# Nanobody variants against a Burkholderia head-tail connector protein

The target was a head-tail connector protein from Burkholderia.

Target sequence: MRDERAGIVIDLTRAKLQCRVDGDEEDALIEGYIGAARIGVEKYLKRKLYDTPEALAAADDPSGLVVDDAHEHAMLLLIGEWYAHRESSGPATGELPHAVTWLISSDRFYTV

Starting nanobody, numbered sequentially along the chain: EVQLVESGGGLVQAGGSLRLSCVASGITSDDSPMAWYRQPPGNERDWVATIYDDTFGDADSVKGRFTVSRDNAKNTLYLQMNSLEPEDTATYYCWDHDNMIWGQGTLVTVSS

Folding the sequences together gives this model.
Amino acid sequence: MRDERAGIVIDLTRAKLQCRVDGDEEDALIEGYIGAARIGVEKYLKRKLYDTPEALAAADDPSGLVVDDAHEHAMLLLIGEWYAHRESSGPATGELPHAVTWLISSDRFYTV
Amino acid sequence: EVQLVESGGGLVQAGGSLRLSCVASGITSDDSPMAWYRQPPGNERDWVATIYDDTFGDADSVKGRFTVSRDNAKNTLYLQMNSLEPEDTATYYCWDHDNMIWGQGTLVTVSS
């Protein structure tokens, strides 16, 4: 099922600044990381993020959140981490960076 | 250790179809977002599509032509590619979000 939400929280310009990228050659790579970062934050929170209070109200989602600066900074940190290690094939931990969890753990829902 | 192995690439005529597979081995998570990327010859790696749970998002360059699906019982991610064009020629890579690893890639060549 295709996700039709307009949900690019981090625009390409901000992501490229985070990665210190000047050219356009990696735009499509970084677009993938932008989408993955939103998913990563939502997965950690167990909650969907909405761009505006109006979007949240229309969705009628009792666990939803409007994206805030901490969520955006967490997304940028993820994008930067993946970009920095884009050529690596070494072992992975499967855990979010500590800086990310520090920013957003207070918004987390825990499953029962 | 987790490993991703892509397969199903080959030579195909424009307008044709191929189905790629990505098999994950080792200790994996069935709720990790997974993605397909591609690297055209002489170019950077481009995002193609990401799947999480039962939904996926795709890049505009492939919208409507490619479908991502996942069989968790087999630890396998699929990319169904239809209406192939010469511009789809690339090495296709699988990426696992939680483990932050890439597969080795499978070459798809679309001839006119």

All structures here are computer models of the complex, and every binding outcome is a prediction drawn from them rather than a measurement.

## 1. Positions 32, 54 and 55

Changing the binder's serine 32 to glycine, aspartate 54 to glutamine and threonine 55 to isoleucine was predicted to diminish binding. Ser32 had grazed the target's Lys43, while Asp54 and Thr55 had held its Met1 through a backbone hydrogen bond and packing, respectively. The variant could not be placed reliably, and the starting design remained the current lead.

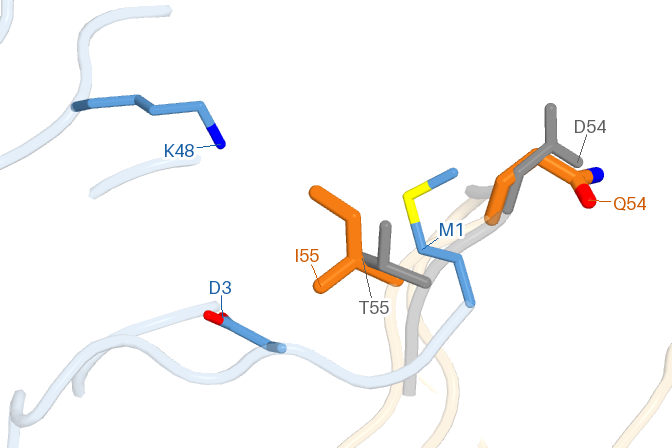
Threonine 55 to isoleucine and aspartate 54 to glutamine, overlaid on the earlier pose near Met1, Asp3 and Lys48, with old side chains gray, new ones orange and target residues blue. Each close-up shows one of several predicted models, with close polar atoms joined by dashes; a bond that most other predictions lack is treated as absent in the text.

## 2. Positions 33, 52 and 55

This variant took proline 33 to isoleucine, tyrosine 52 to leucine and threonine 55 to lysine, and was predicted to diminish binding. Both original rings had rested against the target's Ile39 and Lys43. Branched side chains may have fitted there less well, but no trustworthy pose emerged to show it.

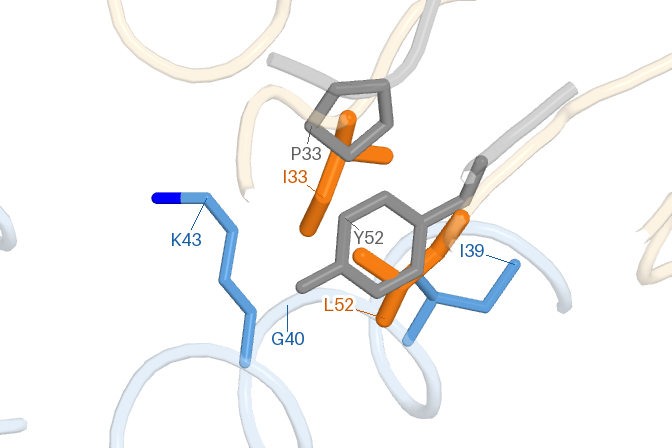
Proline 33 to isoleucine and tyrosine 52 to leucine, near target Ile39, Gly40 and Lys43.

## 3. Positions 33, 56 and 58

Predicted binding diminished with proline 33 to serine, phenylalanine 56 to histidine and aspartate 58 to glycine. Phe56 had packed against the target's Met1 and Arg2, and Asp58 had formed a salt bridge with Arg2. Glycine cannot supply that charge, which may have contributed, though the new placement was uncertain.

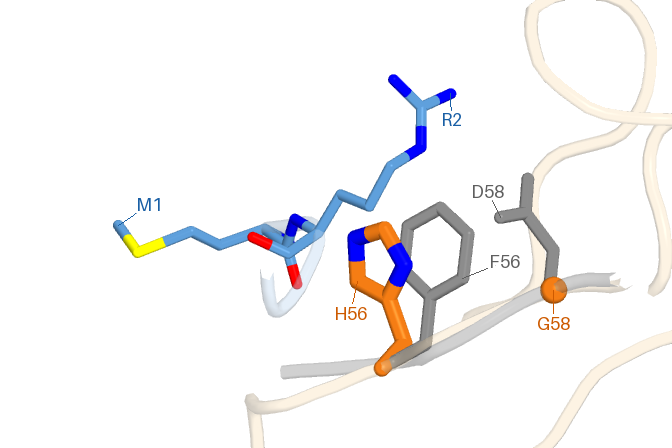
Phenylalanine 56 to histidine and aspartate 58 to glycine, overlaid on the earlier pose beside target Met1 and Arg2.

## 4. Positions 32, 54 and 58

Swapping serine 32 to aspartate, aspartate 54 to glutamate and aspartate 58 to glycine was also predicted to diminish binding. The acid that had paired with the target's Arg2 was again removed, and a new one in CDR1 apparently did not compensate. No dependable pose was found.

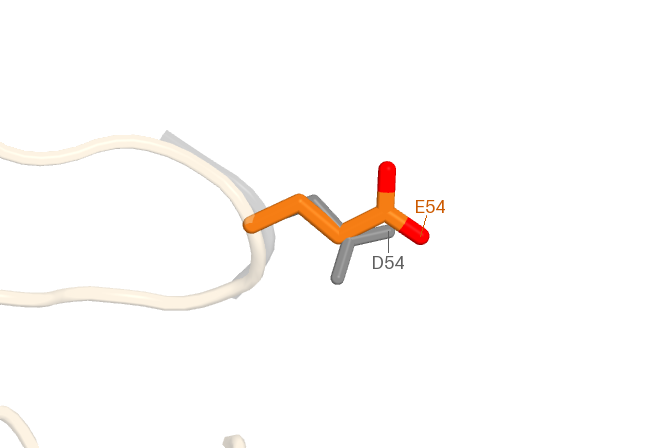
Aspartate 54 to glutamate, with no target residue close enough to draw.

## 5. Positions 31, 52 and 56

Aspartate 31 to glycine, tyrosine 52 to leucine and phenylalanine 56 to threonine together diminished predicted binding. They removed the acid bridging to the target's Lys43 and the aromatic rings against its Ile39 and Met1. Any of these losses could have mattered, and the modeled arrangement was too uncertain to interpret.

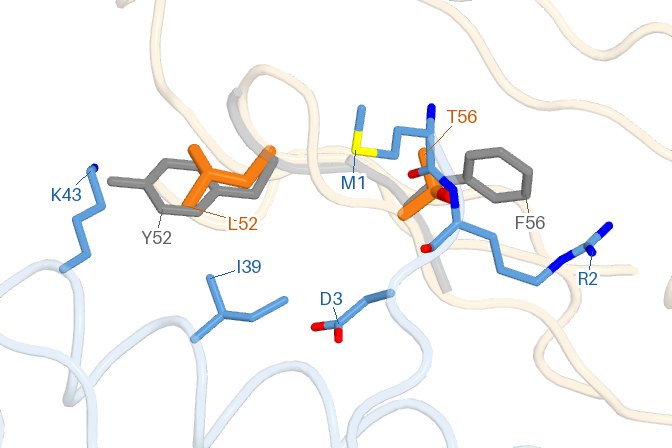
Phenylalanine 56 to threonine and tyrosine 52 to leucine, overlaid on the earlier pose near target Met1, Arg2, Asp3, Ile39 and Lys43.

## 6. Positions 52, 57 and 97

The combination of tyrosine 52 to aspartate, glycine 57 to histidine and histidine 97 to proline was predicted to boost binding, and became the current lead. Asp52 kept tyrosine's packing on the target's Ile39 and added salt bridges to Lys43 and Lys48, despite the like-charged Glu42 nearby. His57 brushed the target's Asp3, Gly35, Arg38 and Ile39, where glycine had made no steady contact. Pro97 stayed against the target's Trp82 but gave up histidine's hydrogen bond to the Ala36 backbone.

The binder's Asp53 also paired with Lys43, while its Asp31 and Asp98 let go of that lysine. Acids in CDR2 plausibly suited this basic patch, although no swap was tested alone.

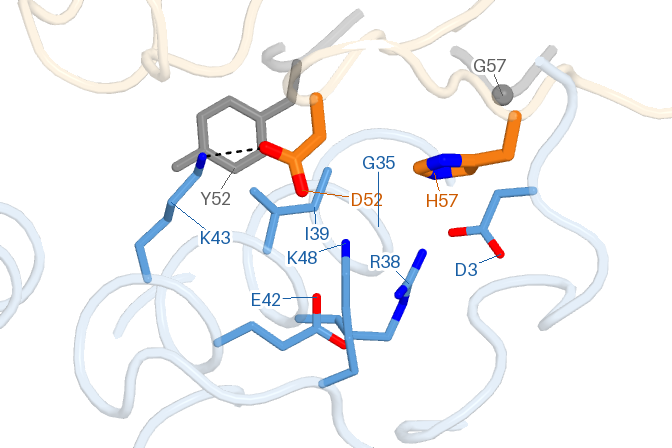
Tyrosine 52 to aspartate and glycine 57 to histidine, among target Asp3, Arg38, Ile39, Glu42, Lys43 and Lys48.

## 7. Positions 34 and 99

With methionine 34 to leucine and asparagine 99 to threonine, the prediction was a large boost in binding. Both were carried forward. Position 34 made no steady target contact before or after, and Thr99 gained only a light touch on the target's Gly90, Pro91 and Gly94. Such faint contacts did not explain the gain; an effect on the binder's own loop shapes was one possibility.

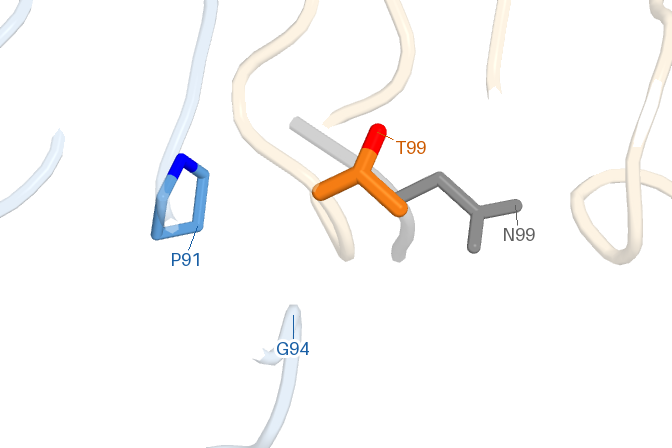
Asparagine 99 to threonine, beside target Pro91 and Gly94.

## 8. Positions 33, 56 and 101

Proline 33 to aspartate, phenylalanine 56 to tryptophan and isoleucine 101 to valine were predicted to diminish binding. Asp33 still packed on the target's Ile39, and Val101 still skimmed its Ser89 and Gly90. Trp56 preserved the packing on target Met1 and Arg2 and the backbone hydrogen bonds to Met1 and Asp3. The contacts offered no explanation.

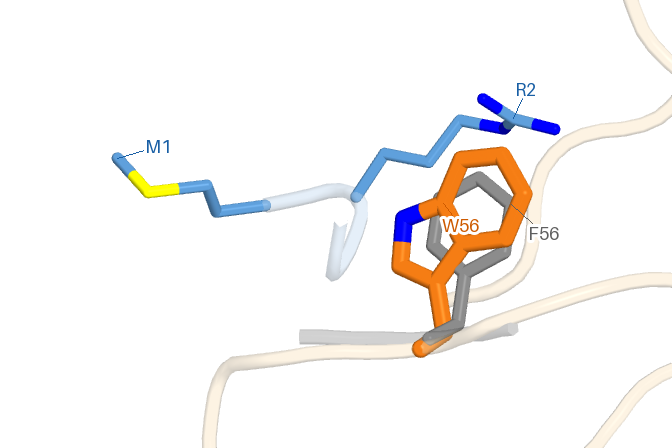
Phenylalanine 56 to tryptophan, against target Met1 and Arg2.

## 9. Positions 58, 95 and 99

Binding was predicted to diminish sharply after aspartate 58 to serine, tryptophan 95 to phenylalanine and threonine 99 to isoleucine. Trp95 had lain against the target's Tyr33, Ala36 and Trp82, a hydrophobic surface that a smaller ring might cover less fully. The acid facing target Arg2 was gone too, and no credible pose remained.

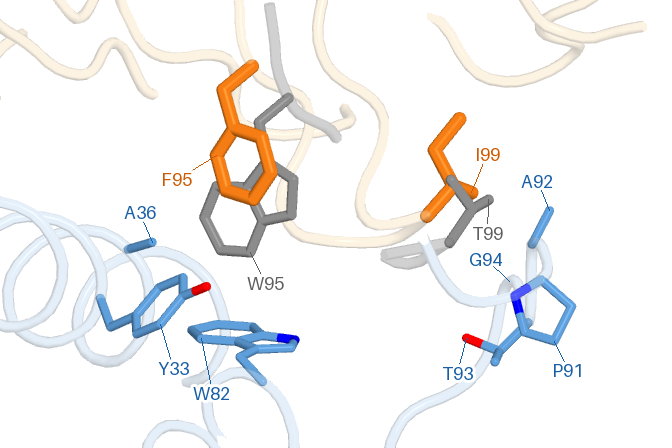
Tryptophan 95 to phenylalanine and threonine 99 to isoleucine, with target Tyr33, Ala36, Trp82 and Pro91 to Gly94.

## 10. Positions 55, 98 and 99

Threonine 55 to leucine, aspartate 98 to glutamate and threonine 99 to leucine greatly diminished predicted binding. Thr55 had packed on the target's Met1 and Asp3, while the other two had only skirted its loop around Gly94. All three replacements were larger, so crowding was conceivable, but the pose was too doubtful to tell.

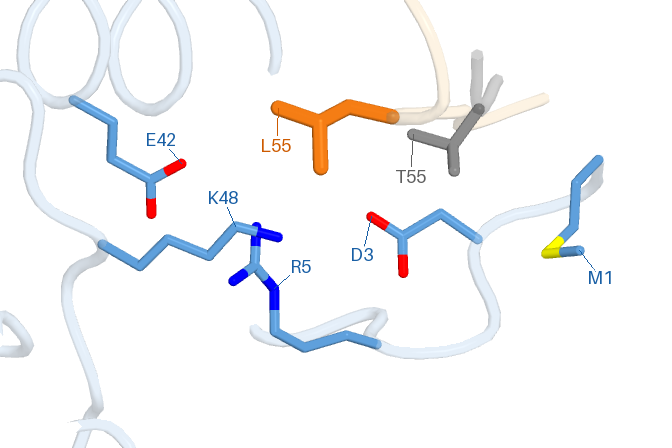
Threonine 55 to leucine, overlaid on the earlier pose near target Met1, Asp3, Arg5, Glu42 and Lys48.

## 11. Positions 54, 56 and 101

A variant carrying aspartate 54 to glycine, phenylalanine 56 to methionine and isoleucine 101 to glutamate was predicted to diminish binding. Positions 54 and 56 lost all steady contact with the target's N-terminus, including their backbone hydrogen bonds. The binder's Thr55 and Lys63 also left target Met1 and Arg2, while Glu101 kept isoleucine's faint contacts. More flexible residues may have let the CDR2 backbone slip out of alignment.

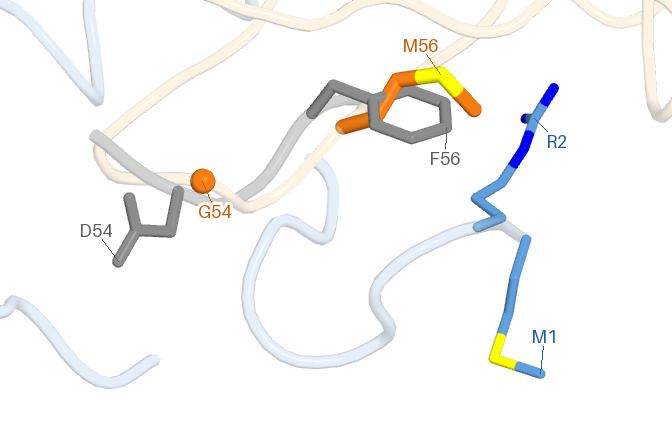
Phenylalanine 56 to methionine and aspartate 54 to glycine, near target Met1 and Arg2.

## 12. Positions 97, 99 and 100

Predicted binding diminished steeply with proline 97 to tryptophan, threonine 99 to methionine and methionine 100 to serine. Pro97 had sat against the target's Ala36 and Trp82, with a backbone hydrogen bond to Trp82. Met100 had reached target Glu81, Trp82, His85 and Pro91. Tryptophan may have been too bulky and serine too short, though no reliable pose confirmed this.

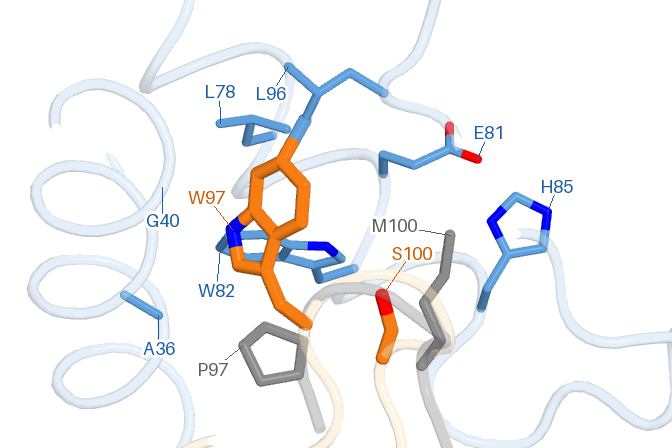
Proline 97 to tryptophan and methionine 100 to serine, around target Ala36, Glu81, Trp82 and His85.

## 13. Positions 50 and 95

The pair threonine 50 to valine and tryptophan 95 to tyrosine was predicted to diminish binding greatly. Thr50 had only grazed the target's Ile39, making the loss of Trp95's broad ring against Tyr33, Ala36 and Trp82 the likelier cause. The variant could not be positioned with confidence.

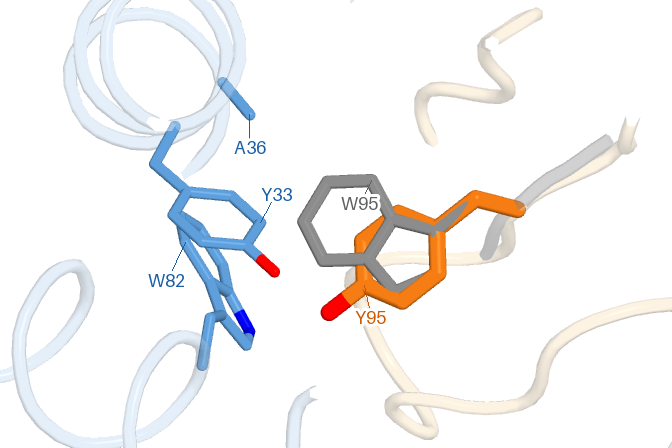
Tryptophan 95 to tyrosine, overlaid on the earlier pose beside target Tyr33, Ala36 and Trp82.

## 14. Positions 28, 30 and 100

Threonine 28 to aspartate, aspartate 30 to serine and methionine 100 to glutamate boosted predicted binding, making this variant the current lead. Neither CDR1 position had steady target contact before or after. Glu100 retained methionine's packing on the target's Glu81, Trp82 and His85, lost Pro91, and added a hydrogen bond to His85 and a backbone one to Gly90.

Elsewhere, the binder's Arg45 formed a salt bridge with target Glu87, while its Thr55 left Met1. Glutamate's long arm and polar tip may have outweighed repulsion from Glu81, but its share of the gain was not isolated.

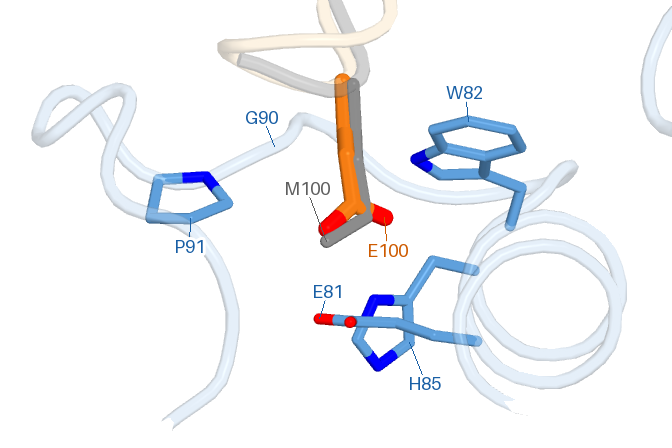
Methionine 100 to glutamate, with target Glu81, Trp82, His85, Gly90 and Pro91.

## 15. Positions 58, 99 and 100

Changing aspartate 58 to glutamine, threonine 99 to phenylalanine and glutamate 100 to asparagine was predicted to diminish binding. Neutral Gln58 lost the target's Arg2, the shorter Asn100 kept only Trp82, and the binder's Asp52 parted from Lys48. Phe99 gained packing on target Ala92, Thr93 and Gly94, apparently too little to offset those losses.

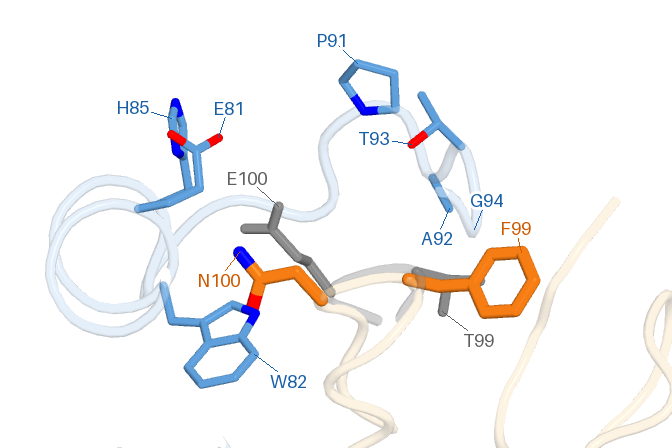
Glutamate 100 to asparagine and threonine 99 to phenylalanine, near target Glu81, Trp82, His85 and Pro91 to Gly94.

## 16. Positions 52, 95 and 98

For aspartate 52 to tyrosine, tryptophan 95 to leucine and aspartate 98 to lysine, the models predicted greatly diminished binding. The swaps removed the charge paired with the target's Lys43 and Lys48 and the ring against its Trp82, and reversed a charge near its Glu95. Without a convincing pose, their effects could not be separated.

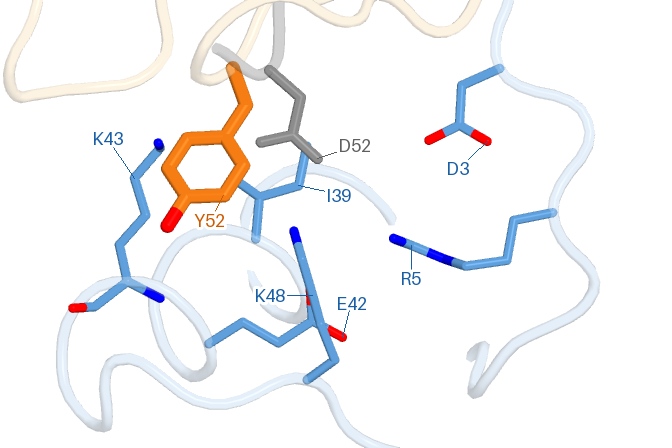
Aspartate 52 to tyrosine, overlaid on the earlier pose among target Asp3, Ile39, Glu42, Lys43 and Lys48.

## 17. Positions 52 and 100

Aspartate 52 to leucine with glutamate 100 to aspartate was predicted to diminish binding by a wide margin. Leu52 still packed on the target's Ile39 but could not pair with its lysines. Asp100, like asparagine earlier, kept only target Trp82, suggesting that reach mattered more than charge alone. The binder's Asp53 and Arg45 also lost their salt bridges.

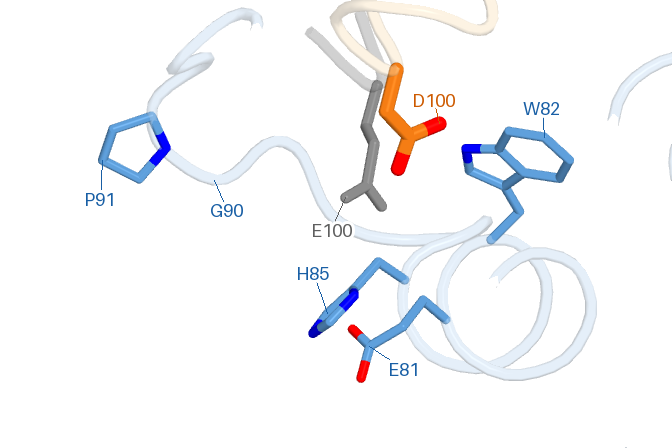
Glutamate 100 to aspartate, with target Glu81, Trp82, His85, Gly90 and Pro91.

## What the predictions favor

Variant 14 was the best overall, combining the swaps from variants 6, 7 and 14. Its predicted binding was far stronger than the starting design's, with moderate confidence in the modeled interface.

Final nanobody: EVQLVESGGGLVQAGGSLRLSCVASGIDSSDSPLAWYRQPPGNERDWVATIDDDTFHDADSVKGRFTVSRDNAKNTLYLQMNSLEPEDTATYYCWDPDTEIWGQGTLVTVSS

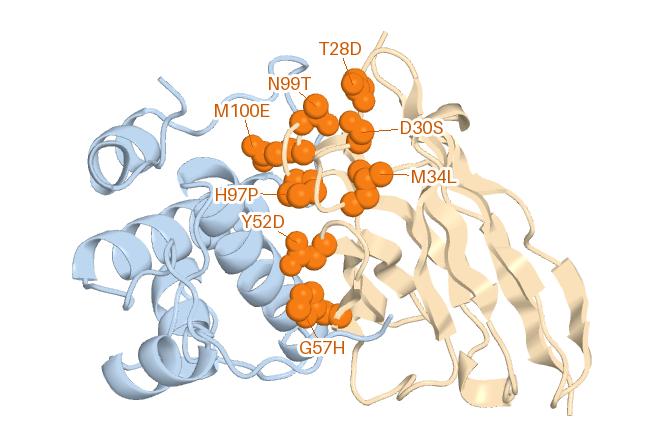
The final complex, with the target pale blue, the binder pale orange and side chains that differ from the start as orange spheres.

Because swaps always came in groups, each preference is an inference. In CDR2, the predictions favored aspartates at 52 and 53 facing the target's Lys43, with Asp52 also reaching Lys48, and another at 58 for Arg2. They favored phenylalanine at 56, pairing through its backbone with the target's N-terminus, and histidine at 57, hydrogen bonded to target Arg38.

In CDR3, they favored tryptophan at 95 over the target's Tyr33, Ala36 and Trp82, a compact proline at 97, a small threonine at 99, and a glutamate at 100 long enough to reach target His85. Framework residues Tyr37, Arg45 and Trp47, never varied, supported the interface at target Leu29, Glu87 and Ala28, respectively.

The changes to avoid, on these predictions, were removing the acid at 52 or 58, shrinking Trp95, replacing Phe56, shortening residue 100, and putting larger side chains at 55 or 99.